# A minibinder for magnesium-dependent phosphatase-1

The target is magnesium-dependent phosphatase-1 from the TACK group.

Target sequence: MVKIVIFDLDLTLWNHPDASALTPPFEKLDESTLVDSKGEELKLHKCARMILGFLKKKGYKLAIASWNEYDIVIQVLRILDLVKYFDFIVIKPHFRKEEMVEEILEFFKNNNIESVYFIDDNPELINRVKKKFPWVKTIVFGFEVSTLCDLTPHFI

Starting binder: MTKEEAERELTALYRERLRRRRARGPSSAARIELLRLAKRYEIALVESSSDPEAVLADFRRFLAQ

Backbone model:
Amino acid sequence: MVKIVIFDLDLTLWNHPDASALTPPFEKLDESTLVDSKGEELKLHKCARMILGFLKKKGYKLAIASWNEYDIVIQVLRILDLVKYFDFIVIKPHFRKEEMVEEILEFFKNNNIESVYFIDDNPELINRVKKKFPWVKTIVFGFEVSTLCDLTPHFI
Amino acid sequence: MTKEEAERELTALYRERLRRRRARGPSSAARIELLRLAKRYEIALVESSSDPEAVLADFRRFLAQ
Repeated sequence: MVKIVIFDLDLTLWNHPDASALTPPFEKLDESTLVDSKGEELKLHKCARMILGFLKKKGYKLAIASWNEYDIVIQVLRILDLVKYFDFIVIKPHFRKEEMVEEILEFFKNNNIESVYFIDDNPELINRVKKKFPWVKTIVFGFEVSTLCDLTPHFI
Repeated sequence: MTKEEAERELTALYRERLRRRRARGPSSAARIELLRLAKRYEIALVESSSDPEAVLADFRRFLAQ
């Protein structure tokens, strides 16, 4: 039995609206902040590391479903040392989050899936996932929770 | 114009506008609104029966405001 939590990136784990618009190379300014070659900053949201670590410790499988350019965003994940938290990563340059969720479900198909959460700041993309997978639990970040710190009660 | 050509041009336009708004910070309301709008137009290009040139022209008119 596996429990899965799927995270969006932009405006969910970090404060930037489109990390693919950043220009490599990147410089890490602190544990939660990087800057691109043009001086644009990206910062992890409060509790981002805490919630990922909490879920891993509780035995959840973590995945990413992100509308982004893989080659740019994978560098961001590496610099901020976030790759280690995720069991499967889908970063693709299209809006169809339901297809990304389907890929994640396919990756875990040989497990007995107990539950799936999909967390995204964009209500329109949330609705696409709910329409295709009504049994997937969703959280609209920014509307249903105001900080990542508030996610822990959903996963006890 | 093909949907693929229109999508590439739409992406270039919104990213150019996003760069102009960098001084407002990464999560400013203006930048988030621009991103959300661009994403709605990109979905419309792929899924609506609308002419791609018309969708792109409408996006350009919005950006000019």

All structures and binding outcomes here are computed predictions, not measurements.

## The helices facing the target's Pro17 and Phe95

The first variant changes binder arginine 15 to isoleucine, arginine 22 to tyrosine, arginine 31 to histidine and leucine 35 to tryptophan. Arg15 pairs with target Asp18, Arg22 and Arg31 meet target Glu40, and Leu35 rests on target Pro17. Predicted affinity weakens, so the starting design remains the incumbent, the best so far. No reliable pose emerges, perhaps because acidic target residues lose their positive partners.

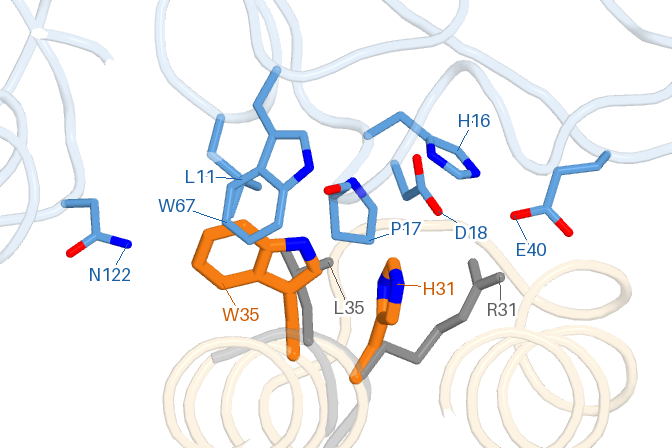
Leucine 35 to tryptophan and arginine 31 to histidine, overlaid on the earlier pose, with old side chains gray, new ones orange and target residues, including Pro17 and Glu40, blue. Each close-up shows one of several predicted models, with close polar atoms joined by dashes; the discussion ignores those that don't recur across predictions.

Binder isoleucine 43, which lies against target Phe95, goes to valine. The predicted verdict is destabilizing, and the binder's placement becomes uncertain. One carbon shorter, valine may reach the aromatic ring less well.

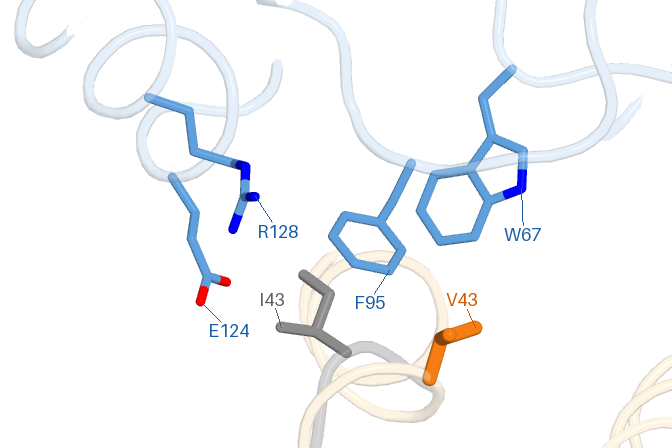
Isoleucine 43 to valine, overlaid on the earlier pose near target Trp67 and Phe95.

Next come binder leucine 10 to methionine, leucine 18 to tyrosine, leucine 35 to alanine and valine 46 to tyrosine. Leu10 has no steady partner, Leu18 grazes target Pro17, Asp18 and Ala21, Leu35 meets target Pro17, and Val46 meets target Phe95. Upon these swaps, the complex is predicted to form far more readily, and all four carry forward.

Tyr18 hydrogen-bonds to target His16 and Glu40 and nestles against Pro17 and Ala21. Ala35 and Tyr46 keep their predecessors' partners, while Met10 finds none. Binder Arg22 and Gly25 gain hydrogen bonds to target Thr23 and Gly39, respectively. Tyr18's ring and hydroxyl plausibly suit this partly polar patch, but no swap can be credited alone.

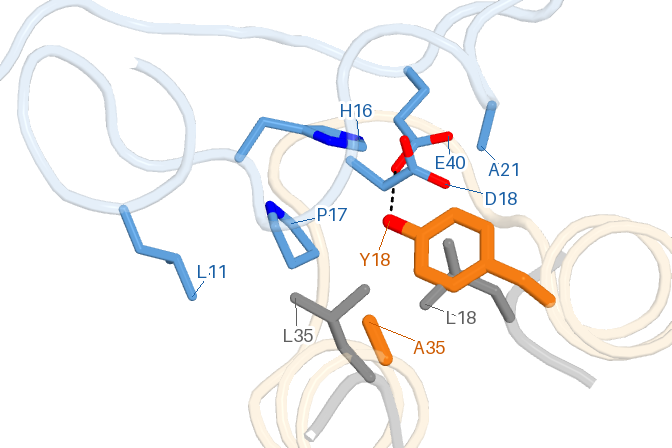
Leucine 18 to tyrosine and leucine 35 to alanine, with target His16, Pro17 and Glu40.

Binder isoleucine 32, touching target Leu11 and Pro17, becomes valine. This leaves predicted affinity about as it is, and the incumbent stays. Valine keeps both contacts, suggesting that the extra carbon matters little here.

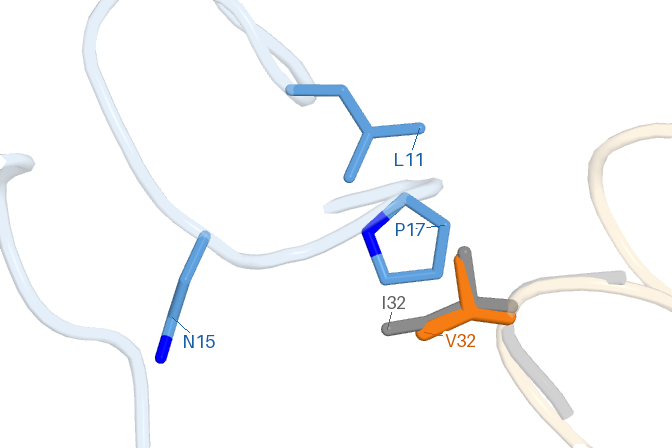
Isoleucine 32 to valine, beside target Leu11 and Pro17.

Binder arginine 15 goes to glutamine. The arginine forms salt bridges with target Asp18 and Glu69 and lies along Ser20 and Ala21. The swap is modelled as strongly destabilizing, with no dependable pose. Shorter and uncharged, glutamine probably cannot hold those carboxylates.

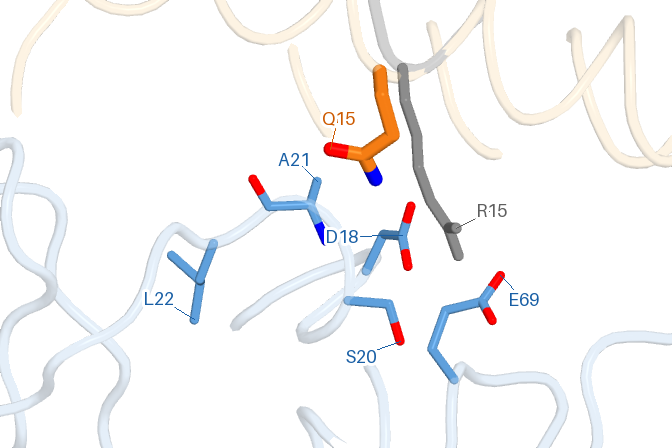
Arginine 15 to glutamine, overlaid on the earlier pose near target Asp18 and Glu69.

Binder tyrosine 46, resting on target Phe95, becomes glycine. The modelled complex forms less readily. Gly46 only skims the ring, and the distant hydrogen bonds to target Thr23 and Gly39 disappear. Lost packing and a more flexible helix are both plausible causes.

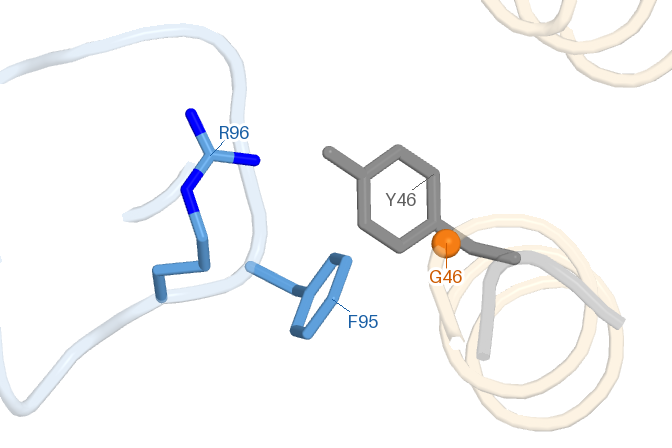
Tyrosine 46 to glycine, with target Phe95 and Arg96.

## Charged contacts and the target's Trp67

One variant combines binder arginine 19 to glutamate, arginine 22 to alanine, glutamate 42 to aspartate and tyrosine 46 to alanine. On the target, the old residues respectively engage Ala21, the acidic pair Asp36 and Glu40, Trp67, and Phe95. Computed against the incumbent, the outcome is strongly negative, without a settled pose. Removing positive charge near acids may compound the loss of aromatic packing.

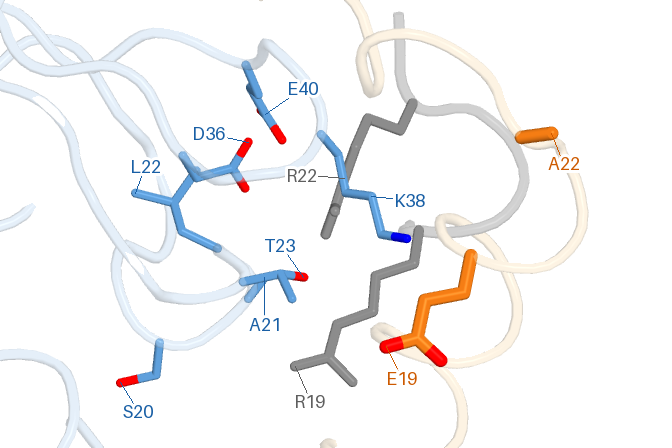
Arginine 22 to alanine and arginine 19 to glutamate, overlaid on the earlier pose near target Ala21, Asp36 and Glu40.

Another takes binder arginine 22 to histidine, glycine 25 to histidine, lysine 39 to leucine and isoleucine 43 to threonine. Arg22 holds the same acidic pair, and Gly25 bonds backbone to backbone with target Gly39 and Glu41. Lys39 pairs with target Asp10, and Ile43 touches target Trp67 and Phe95. Predicted affinity falls sharply, and no clear pose remains. Lost salt bridges and poorer nonpolar packing could both contribute.

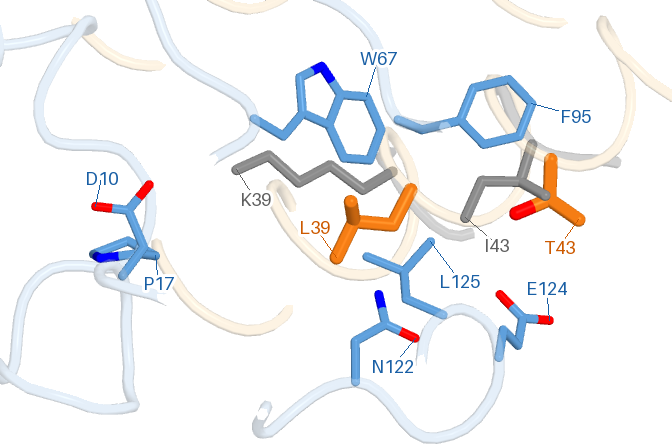
Lysine 39 to leucine and isoleucine 43 to threonine, overlaid on the earlier pose near target Asp10, Trp67 and Phe95.

Binder arginine 40, which only brushes target Glu124 in the incumbent, becomes leucine. The predicted verdict is roughly neutral, and the swap is not kept. Leu40 has no steady partner, and although contacts elsewhere rearrange, this position appears peripheral.

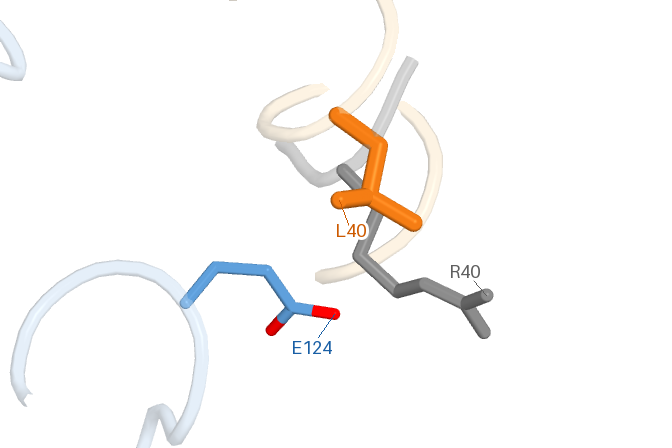
Arginine 40 to leucine, beside target Glu124.

## Around the start of the second helix

Binder arginine 31, salt-bridged to target Glu40, goes to tyrosine. Upon this swap, the complex is expected to form less readily. Tyr31 settles on target His16 and Pro17, while binder Tyr18 loses touch with that proline. The two tyrosines may compete for one surface.

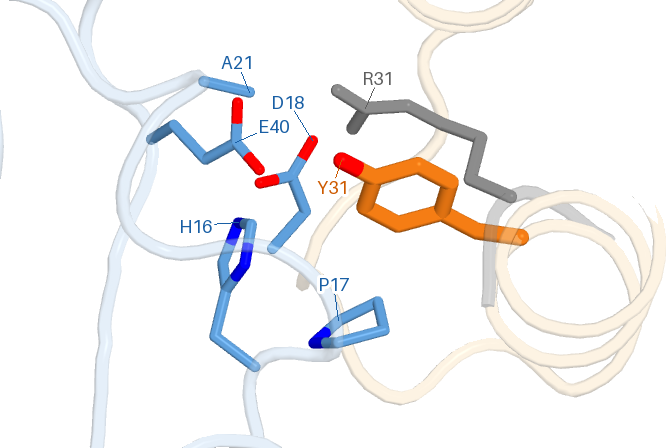
Arginine 31 to tyrosine, with target His16, Pro17 and Glu40.

Arginine 31 to tyrosine returns alongside binder alanine 23 to isoleucine, proline 26 to lysine and isoleucine 32 to serine. Ala23 grazes target Gly39 and Glu40, Pro26 grazes target Glu41, and Ile32 covers target Leu11 and Pro17. Against the incumbent, the computed outcome is strongly negative and the pose uncertain. A small polar serine on a nonpolar patch may add to the tyrosine's cost.

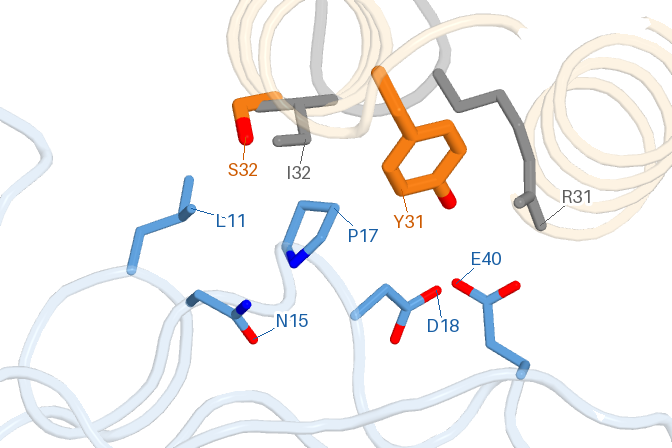
Isoleucine 32 to serine and arginine 31 to tyrosine, with target Leu11, Pro17 and Glu40.

Binder alanine 35, seated on target Pro17, becomes glutamate. Predicted affinity weakens greatly. Glu35 still touches the proline, but the binder shifts, and its Arg22 lets go of target Thr23 and Asp36. A carboxylate is probably costly against a nonpolar ring, especially near target Asp18.

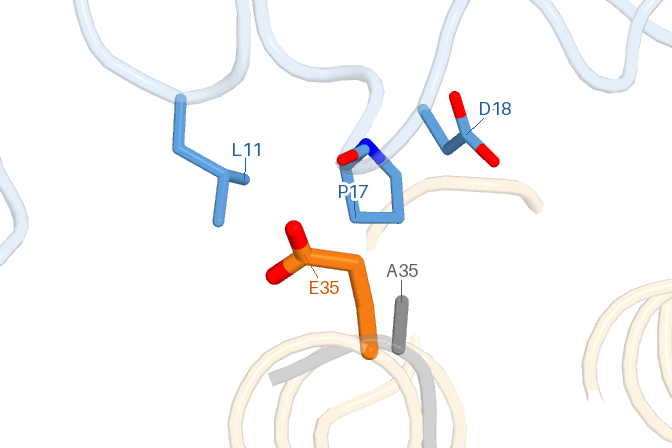
Alanine 35 to glutamate, with target Leu11, Pro17 and Asp18.

Binder arginine 31, the partner of target Glu40, now goes to leucine. The predicted verdict is stabilizing, and this variant becomes the incumbent. Leu31 only brushes target Pro17 and Glu40, and the hydrogen bonds to target Thr23, Gly39 and Glu41 vanish, so the contacts do not explain the gain. The salt bridge may be dispensable because binder Tyr18 and Arg22 already engage that glutamate.

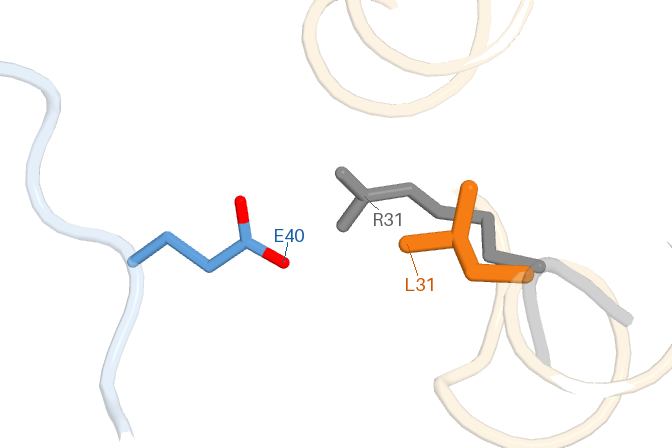
Arginine 31 to leucine, beside target Glu40.

## The flanks and center of the interface

The next variant changes binder glutamate 7 to asparagine, alanine 35 to proline, arginine 36 to methionine and glutamate 47 to proline. Glu7, Arg36 and Glu47 pair with target Arg96, Asp121 and Arg128, respectively, and Ala35 meets target Pro17. The modelled complex forms far less readily and has no trustworthy pose. The replacements cannot make salt bridges, and the prolines probably distort the second helix.

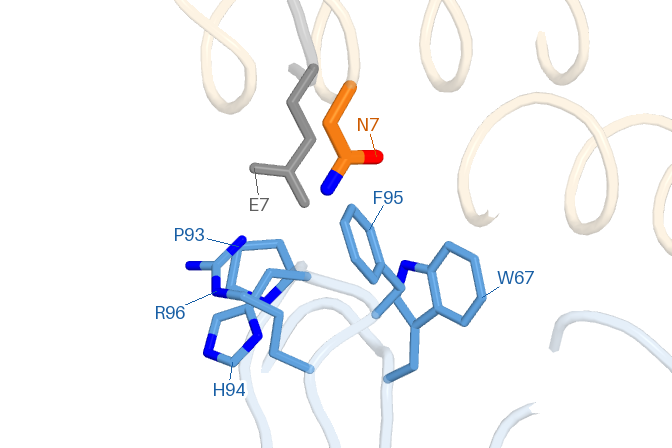
Glutamate 7 to asparagine, with target His94 and Arg96.

Binder leucine 31, lightly touching target Pro17 and Glu40, becomes threonine. Computed against the incumbent, the outcome is negative. Thr31 grazes only the proline, although the hydrogen bonds to target Thr23 and Gly39 return. Leucine favors helices more than threonine or tyrosine does, which may matter here, though that would hardly explain its advantage over arginine.

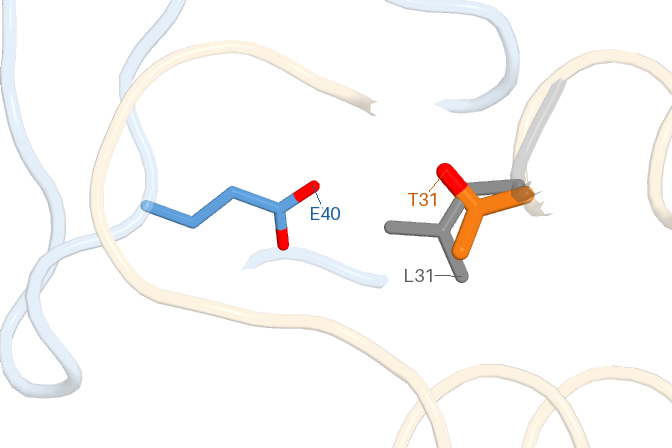
Leucine 31 to threonine, beside target Glu40.

A further variant joins binder tyrosine 18 to phenylalanine, isoleucine 32 to valine, lysine 39 to alanine and isoleucine 43 to leucine. Tyr18 bonds to target His16 and Glu40, and Lys39 to target Asp10 and the Pro17 backbone. The isoleucines cover target Leu11, Pro17, Trp67 and Phe95. Predicted affinity drops steeply, and the pose is unresolved. Since Val32 alone is tolerated in an earlier incumbent, the likelier causes are the missing hydroxyl, the missing charge or the reshaped position 43.

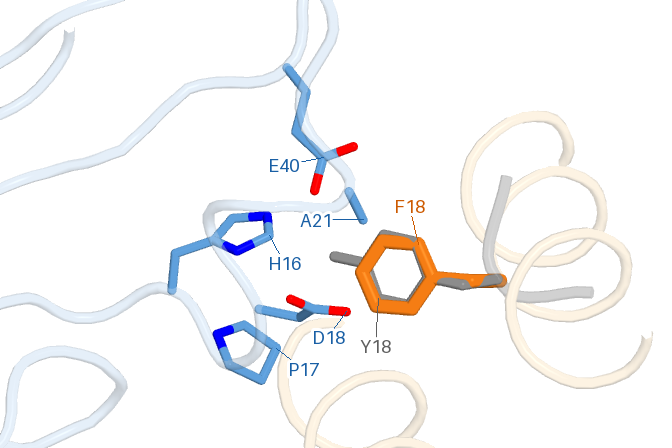
Tyrosine 18 to phenylalanine, with target His16, Pro17 and Glu40.

## The whole interface

The best design carries Met10, Tyr18, Leu31, Ala35 and Tyr46, and is predicted to bind far better than the start, with a confidently modelled interface.

Final binder: MTKEEAEREMTALYRERYRRRRARGPSSAALIELARLAKRYEIALYESSSDPEAVLADFRRFLAQ

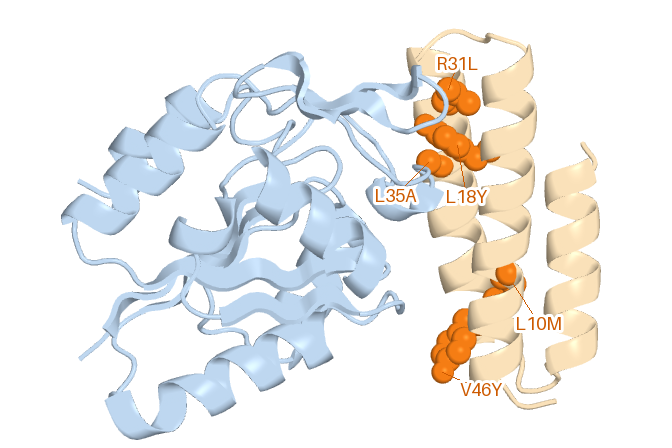
The final complex, with the target pale blue, the binder pale orange and side chains that differ from the start as orange spheres.

On the binder's first helix, the predictions favor long positive side chains facing the target's acids. Arg15, against target Asp18 and Glu69, has the clearest support. Arg22, against target Asp36 and Glu40, and Tyr18, bonded to target His16 and Glu40, also look important, though they change only alongside other residues. The same caution applies to the salt bridges of binder Glu7, Arg36, Lys39 and Glu47.

On the second helix, they favor nonpolar packing: isoleucine or valine at 32 and a small alanine at 35 against target Pro17, with Ile43 and Tyr46 against target Phe95. Leucine fares best of the residues tried at binder position 31, while position 40 appears not to need its charge.

They disfavor glutamine at binder position 15, tyrosine or threonine at 31, glutamate at 35, valine at 43, glycine at 46 and, less certainly, prolines within the second helix.